Interviewer: The target is a bacterial 4-carboxymuconolactone decarboxylase: MSDDLKEKTRKTAELLFRGVDTSEGGDALWRQFDKELAKEISMFYTGRLYSREVLSQKQRELCVVAALTVLNRAEELRLHIHAARNVGATREEIAEVIFQMLVYGGAPVMVEGLKVAKRVLQERGEWKE

The starting nanobody is: QVQLVESGGGSVQAGGSLRLSCAASGSGAGRALLAWFRQAPGKGREGVAVIFGNPKYLDAVKGRFTISQDNAKNTLYLQMNSLKPEDTAMYYCAALKAVKSYNTLLKSDAYDYWGQGTQVTVSS

Computed backbone of the complex, before any changes:
Amino acid sequence: MSDDLKEKTRKTAELLFRGVDTSEGGDALWRQFDKELAKEISMFYTGRLYSREVLSQKQRELCVVAALTVLNRAEELRLHIHAARNVGATREEIAEVIFQMLVYGGAPVMVEGLKVAKRVLQERGEWKE
Amino acid sequence: QVQLVESGGGSVQAGGSLRLSCAASGSGAGRALLAWFRQAPGKGREGVAVIFGNPKYLDAVKGRFTISQDNAKNTLYLQMNSLKPEDTAMYYCAALKAVKSYNTLLKSDAYDYWGQGTQVTVSS
């Protein structure tokens, strides 16, 4: 197992999820079932895929927000809205992406996405009113 | 285990400046949220500043203190300008694994790991 891949995995996870509660995320669950396979998944997913530089991390996280909104995956969406904020996507940019999913997932999916975004902004102290 | 080492404390006259540093190391240090606290003699620990996306400050230090972070070095900084005698305290770095609520970011109960502190003394 490459020390370079381990380092990329660590740095990428730190950048995306510093301060974020990931205890109910996929990585935490995978490790409960099989620690070694979970490590391999994390190194491929976080280390290889998410460390690529063709997209900026901001661009990547906005794409992930769009996909997870349409797929209606609330907890994964919560983690990635936090990650989007950590890498510089604004509240307005995140909301814009979710609003646009009306066209692709319908109003119920868009509304659930907005609820998740509101939750994240509250967790971060960025929700006014 | 997150280990936190503060530095940069000292004595200055009112109106002076100091820059505090906190070096974080150990397993999970890069994932932890870091914050500055202070404790004056006979007082409880009070949150001074934290950065979670955006900075949050104790009202008494807004405009005078600036928190910043070097993620590559896992180092948190506190630039303290226009120091007042009321700022005299032991300053601590603290680490939190995961934020549960914005309201708790400056509350000492929320933090899992603590440094040994660095003394700041401001004379009139």

Designer: All structures and binding outcomes here are computed predictions, with no experimental measurement behind them.

Interviewer: Numbering each chain sequentially, can the binder replacement Phe52Trp be regarded as beneficial?

Designer: Yes, it is predicted to be beneficial. Phe52, in CDR2, rests against the target's Gly19 and Arg124. Tryptophan keeps those contacts, reaches target His82 and hydrogen bonds to the backbone of target Arg18. The binder's Val99 also settles against target Gly19. The larger ring, with its hydrogen bond donor, probably fills this site better. This variant becomes the parent sequence.

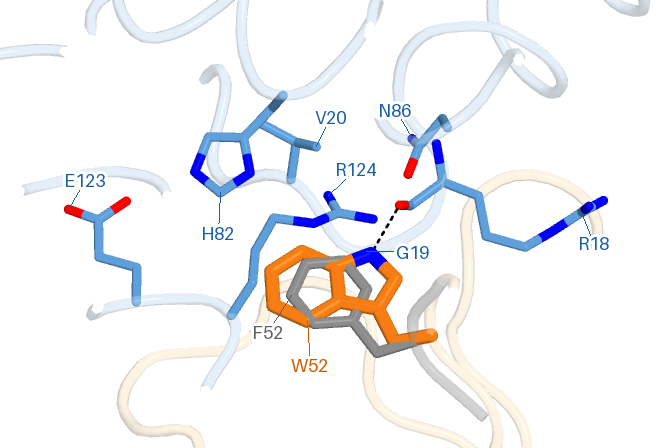
Phe52Trp, with the old side chain gray, the new one orange, and target residues including Arg18, Gly19, His82 and Arg124 blue. Dashes in these pictures mark polar contacts in a single prediction; some don't hold up in repeat predictions, and the text doesn't count them.

Interviewer: Verdict on Ala32Leu?

Designer: Neutral, by prediction. Ala32 in CDR1 only grazes target Arg18, whereas leucine makes a backbone hydrogen bond to it. However, the binder's Val99 loses its close fit against target Gly19, which may offset the gain. The parent sequence stays as it is.

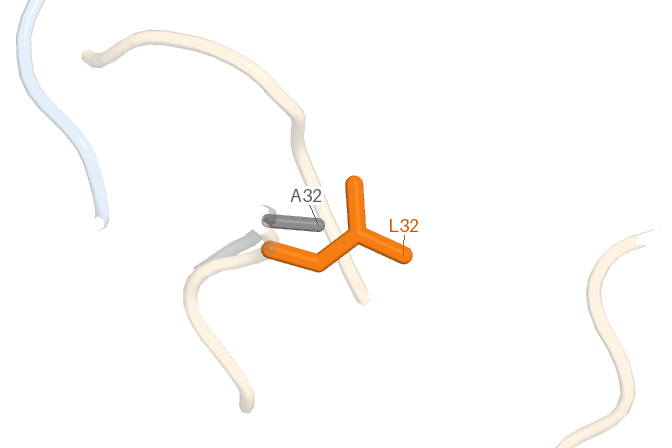
Ala32Leu, with no target residue near enough to be drawn.

Interviewer: So if I introduce Tyr102Phe, does binding go down?

Designer: No, predicted binding holds steady. Either ring at this CDR3 position lies against the target's Arg124 and Gly125, so the tyrosine hydroxyl seems to add little. The parent sequence is unchanged.

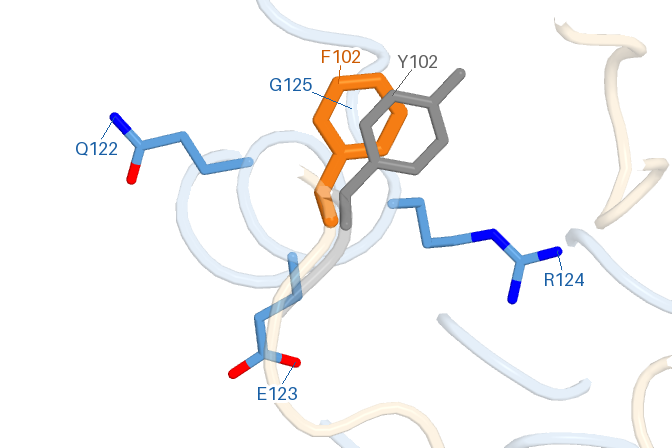
Tyr102Phe beside target Gln122, Glu123, Arg124 and Gly125.

Interviewer: Can Leu33Val/Ala98Gly/Tyr102Phe be regarded as beneficial for engaging the target?

Designer: Yes, the modelled effect is beneficial. Position 33 in CDR1 remains marginal to the interface. In CDR3, Gly98 gives up alanine's contact with target Asp21, while Phe102 keeps the ring contacts and adds a backbone-to-backbone hydrogen bond with target Glu123. The binder's Arg31 also gains contact with target Phe17.

Tyr102Phe alone does not make that bond, so perhaps glycine's flexibility lets the loop sit differently, though no single replacement can take the credit. All three enter the parent sequence.

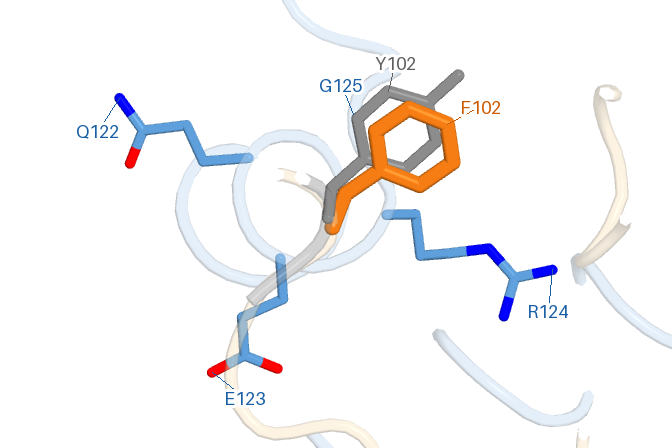
The Tyr102Phe replacement of this variant, with target Gln122 through Gly125.

Interviewer: What is the verdict on Arg31Leu?

Designer: Predicted to be neutral. Arg31 in CDR1 leans on the target's Glu14 and Phe17, pairs backbones with its Gly19 and hydrogen bonds to its Thr22. Leucine preserves everything except the Thr22 bond, suggesting that the backbone and the hydrocarbon part of the side chain matter more than the charge. This variant is not adopted.

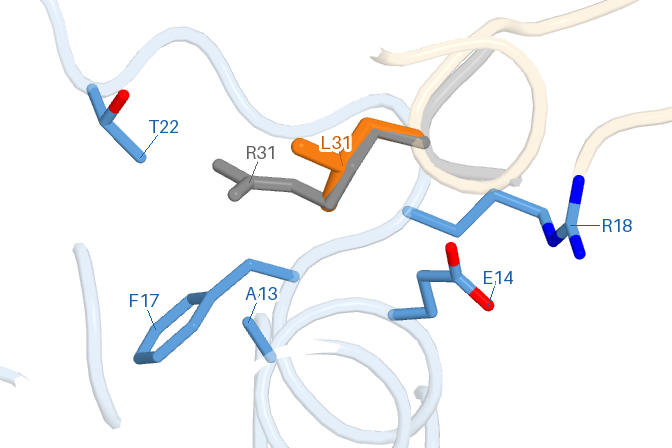
Arg31Leu among target Ala13, Glu14, Phe17, Arg18 and Thr22.

Interviewer: If I introduce Gly30Arg/Gly98Leu/Phe102Tyr, does binding go down?

Designer: Yes, it is expected to drop. Arg30 in CDR1 keeps the backbone bond to target Arg18 and adds contact with target Glu14, and Leu98 meets target Asp21. But the salt bridge between binder Lys100 and that aspartate disappears, as does the backbone bond from position 102 to target Glu123. The added contacts apparently fail to repay those polar losses, so the parent sequence stands.

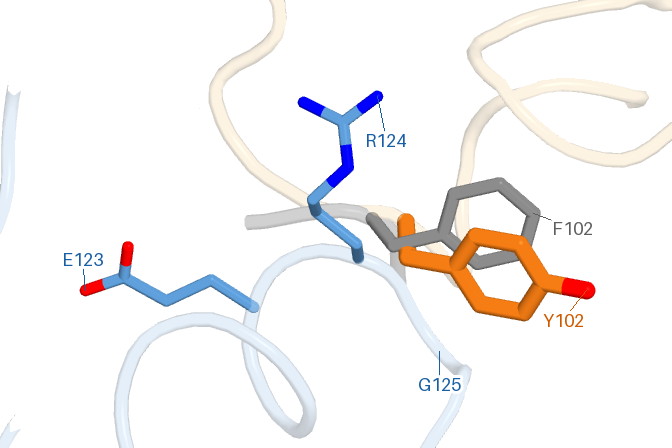
Phe102Tyr next to target Glu123, Arg124 and Gly125.

Interviewer: Can Lys97Glu/Phe102Val be considered beneficial?

Designer: No, it is predicted to be detrimental. Lys97 in CDR3 brushes the target's Gly19 and Val20, while glutamate finds no lasting contact. Val102 still touches target Arg124 and Gly125 but loses the Glu123 bond, and binder Arg31 parts from target Phe17. Valine may be a poor substitute for a flat ring, or the new negative charge may be unwelcome near the target loop carrying Asp21. Neither replacement is kept.

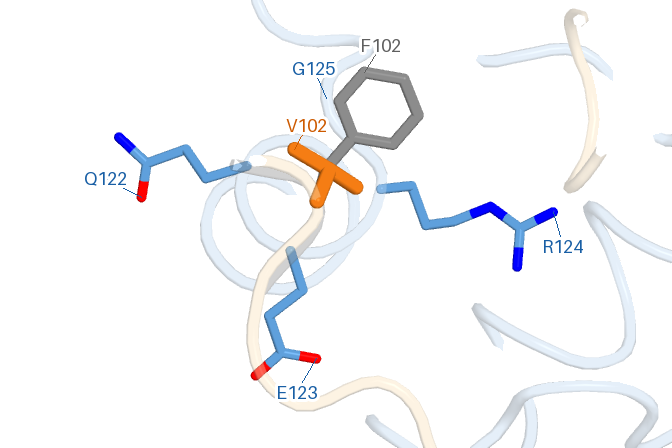
Phe102Val with target Gln122, Glu123, Arg124 and Gly125.

Interviewer: Verdict on Trp52Leu/Ser101Thr?

Designer: Strongly detrimental in the prediction. In the parent sequence, Trp52 bonds to the target's Arg18 backbone and touches its Gly19, Val20, His82 and Arg124, whereas Ser101 in CDR3 hardly reaches target Glu123. The variant cannot be placed reliably on the target, so its contacts are unknown. Losing the broad indole ring is the likelier cause, although the two replacements are not separated. Both are discarded.

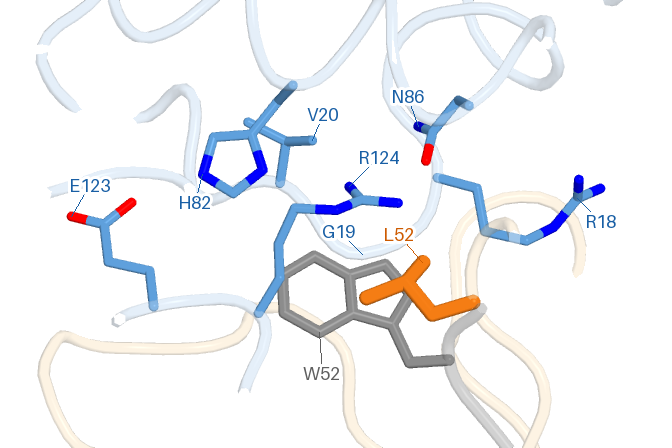
Trp52Leu with target residues including Arg18, Gly19, Val20, His82 and Arg124.

Interviewer: So if I introduce Ala32Leu/Ser101Asn, does binding go down?

Designer: No, predicted binding goes up. Leu32 again makes the backbone bond to target Arg18, this time without costing binder Val99 its contact. Asn101 lightly touches target Gln122 as well as Glu123. Since Ala32Leu alone is neutral in an earlier parent sequence, the gain could come from asparagine, the pairing or the changed background. Both replacements join the parent sequence.

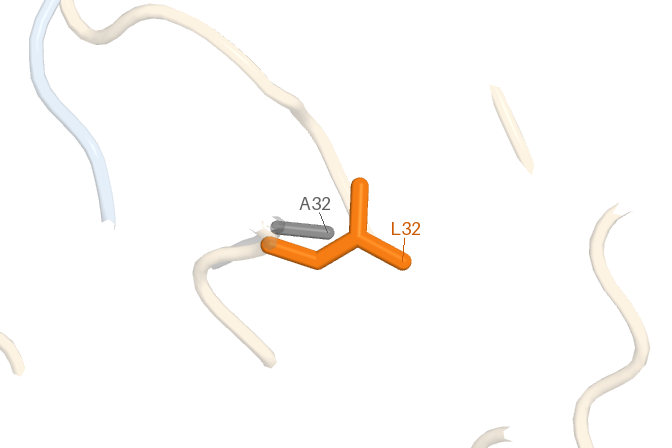
The Ala32Leu replacement of this variant, with no target residue within drawing range.

Interviewer: Can Gly30Asn/Val33His be regarded as beneficial?

Designer: No, it is computed to be highly detrimental. In the parent sequence, Gly30 makes a backbone bond to target Arg18 and Val33 skims target Gly19. The variant yields no trustworthy bound arrangement to compare. Both side chains grow, so they might crowd or reshape CDR1, but that is conjecture. The parent sequence is retained.

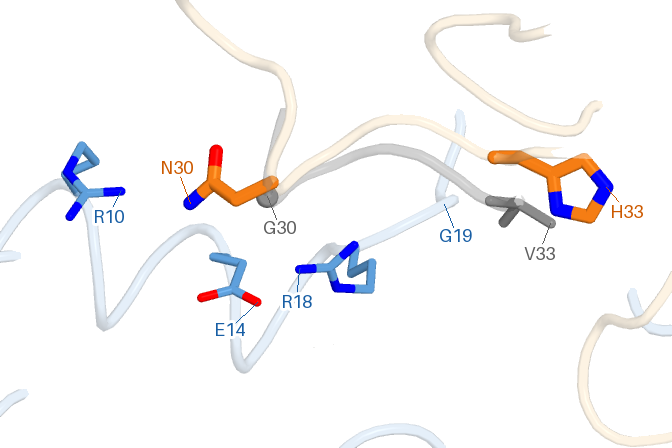
Gly30Asn/Val33His with target Arg10, Glu14, Arg18 and Gly19.

Interviewer: Your verdict on Leu32Met/Gly98Arg/Phe102Leu?

Designer: Detrimental, by a large predicted margin. Here too the binder's placement is uncertain, so no new contacts explain the result. Arginine adds bulk where glycine sits near target Gly19 through Asp21, and leucine removes the aromatic ring beside target Arg124 and Gly125. Either could hurt, and methionine may contribute. None is carried forward.

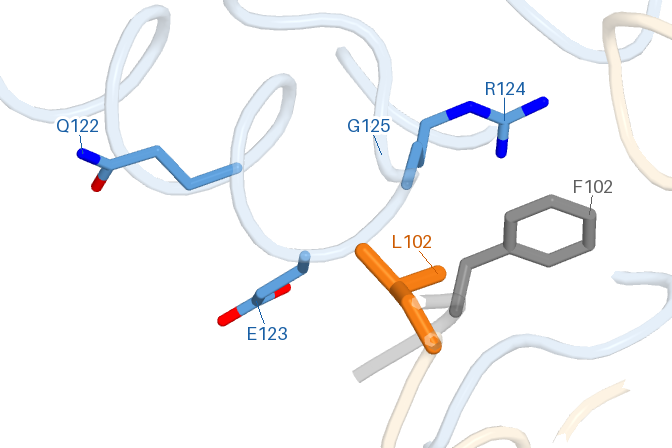
Phe102Leu alongside target Gln122 through Gly125.

Interviewer: If I introduce Leu32Phe, does binding go down?

Designer: No, it holds steady in the prediction. Phenylalanine makes the same backbone bond to target Arg18 as leucine. Neither side chain lies snugly against the target, which probably explains the indifference. The parent sequence keeps leucine.

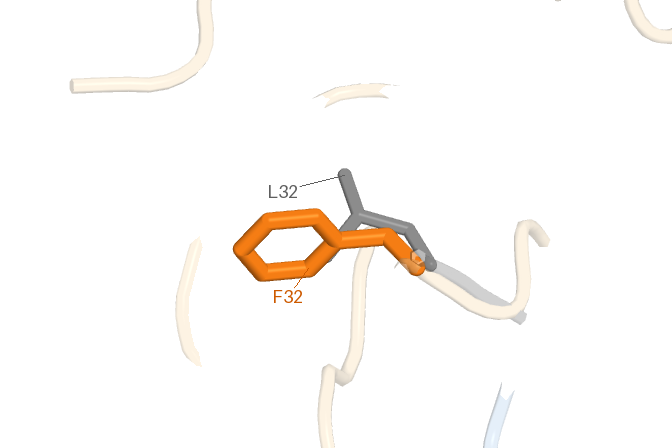
Leu32Phe, with no target residue close enough to appear.

Interviewer: Can Asn54Ile/Gly98Ala be regarded as beneficial for engagement?

Designer: No, the expected effect is detrimental. Asn54 in CDR2 has a faint contact with target Glu126, and isoleucine has no stable partner. Ala98 regains contact with target Asp21, but binder Lys100 loses its salt bridge there, and binder Phe102 loses its bond to target Glu123.

The same bonds vanish in the Leu98 variant, suggesting that glycine helps CDR3 make both together. Still, the starting design has the salt bridge with Ala98, so the effect depends on context. The parent sequence stays.

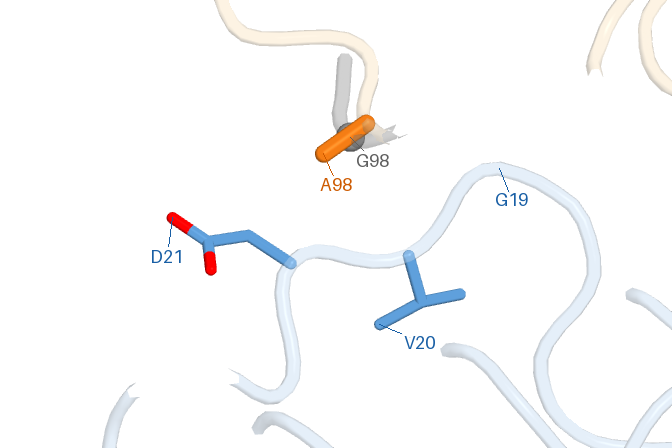
Gly98Ala near target Gly19, Val20 and Asp21.

Interviewer: Verdict on Arg31His/Asn103His?

Designer: Strongly detrimental, as modelled. His31 keeps the backbone bond with target Gly19 and the contact with Glu14, but trades target Phe17 for Ala13. In CDR3, position 103 loses its slight touch on target Gly125, and neighbouring Phe102 loses its bond to target Glu123. Binder Lys100 gains some contact with target Asp21, apparently too little to compensate. With both loops altered, the blame cannot be divided, and neither replacement is kept.

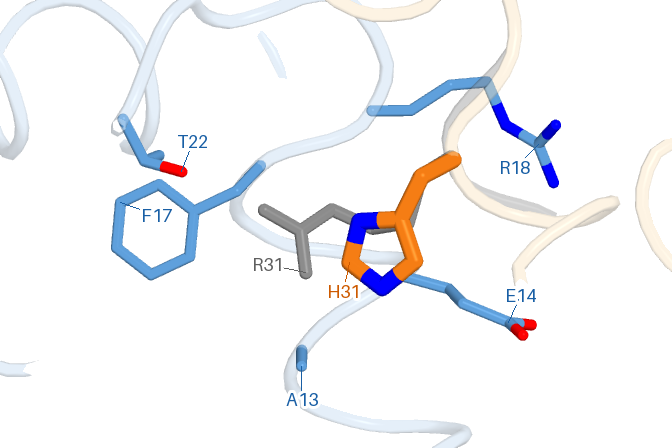
Arg31His with target Ala13, Glu14, Phe17, Arg18 and Thr22.

Interviewer: So if I introduce Lys100Asn, does binding go down?

Designer: Yes, predicted binding drops sharply. The long, positive lysine in CDR3 forms a salt bridge with target Asp21, whereas the shorter, neutral asparagine only grazes target Asp21 and Glu123. As this is a lone replacement, it is good evidence that the charge pair matters. The parent sequence keeps lysine.

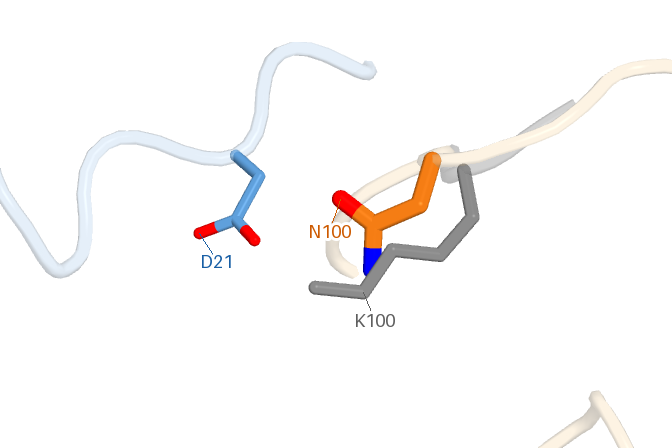
Lys100Asn beside target Asp21.

Interviewer: Can Arg31Leu/Asn54Gln be regarded as beneficial?

Designer: Yes, it is predicted to be beneficial. Leu31 retains the contacts with target Glu14, Phe17 and Gly19, giving up the Thr22 bond. Gln54, one methylene longer than asparagine, exchanges a faint touch on target Glu126 for a hydrogen bond to the backbone of target Arg124. Arg31Leu alone is neutral in an earlier parent sequence, which points toward glutamine's reach without isolating it. Both replacements are kept.

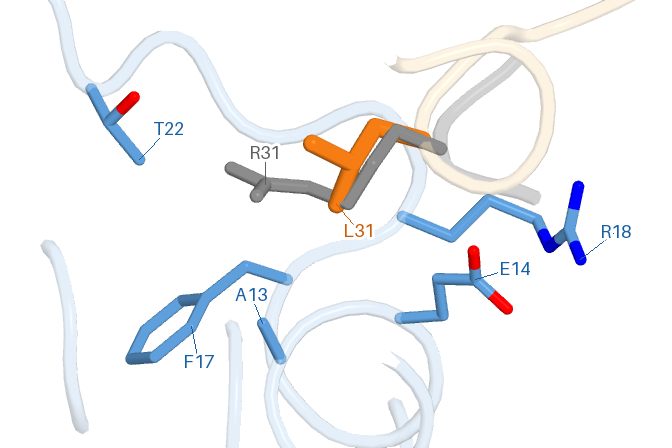
The Arg31Leu replacement of this variant, with target Ala13, Glu14, Phe17, Arg18 and Thr22.

Interviewer: Which design is best overall?

Designer: The one carrying Arg31Leu/Ala32Leu/Leu33Val/Phe52Trp/Asn54Gln/Ala98Gly/Ser101Asn/Tyr102Phe. Its interface is confidently modelled and predicted to be far better than the starting one. Its sequence is: QVQLVESGGGSVQAGGSLRLSCAASGSGAGLLVLAWFRQAPGKGREGVAVIWGQPKYLDAVKGRFTISQDNAKNTLYLQMNSLKPEDTAMYYCAALKGVKNFNTLLKSDAYDYWGQGTQVTVSS

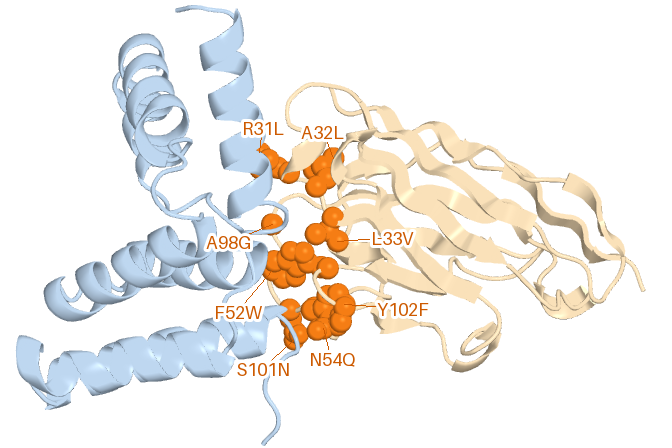
The whole final complex, with the target pale blue, the binder pale orange and side chains that differ from the start as orange spheres.

Interviewer: What does this target want from a binder?

Designer: The predictions favor a binder that holds two target stretches, Arg18 through Asp21 and Glu123 through Gly125, with tryptophan at binder position 52 spanning them. On the first stretch, binder positions 30, 31, 32 and 99 make backbone hydrogen bonds, framework Asn71 bonds to target Arg18, and Lys100 supplies a positive partner for target Asp21. Leucine or arginine at 31 covers the nearby target Glu14 and Phe17. On the second stretch, the favored binder residues are glutamine at 54, bonding to the target backbone, and phenylalanine at 102, probably helped by glycine at 98.

The predictions argue most directly against giving up Lys100. They also disfavor variants that shrink Trp52, put an aliphatic residue at 102, enlarge position 30 or 98, or place histidines at 31 and 103, although those warnings come from combined replacements. Extra surface contact appears to be a poor trade when it costs the salt bridge or a backbone hydrogen bond.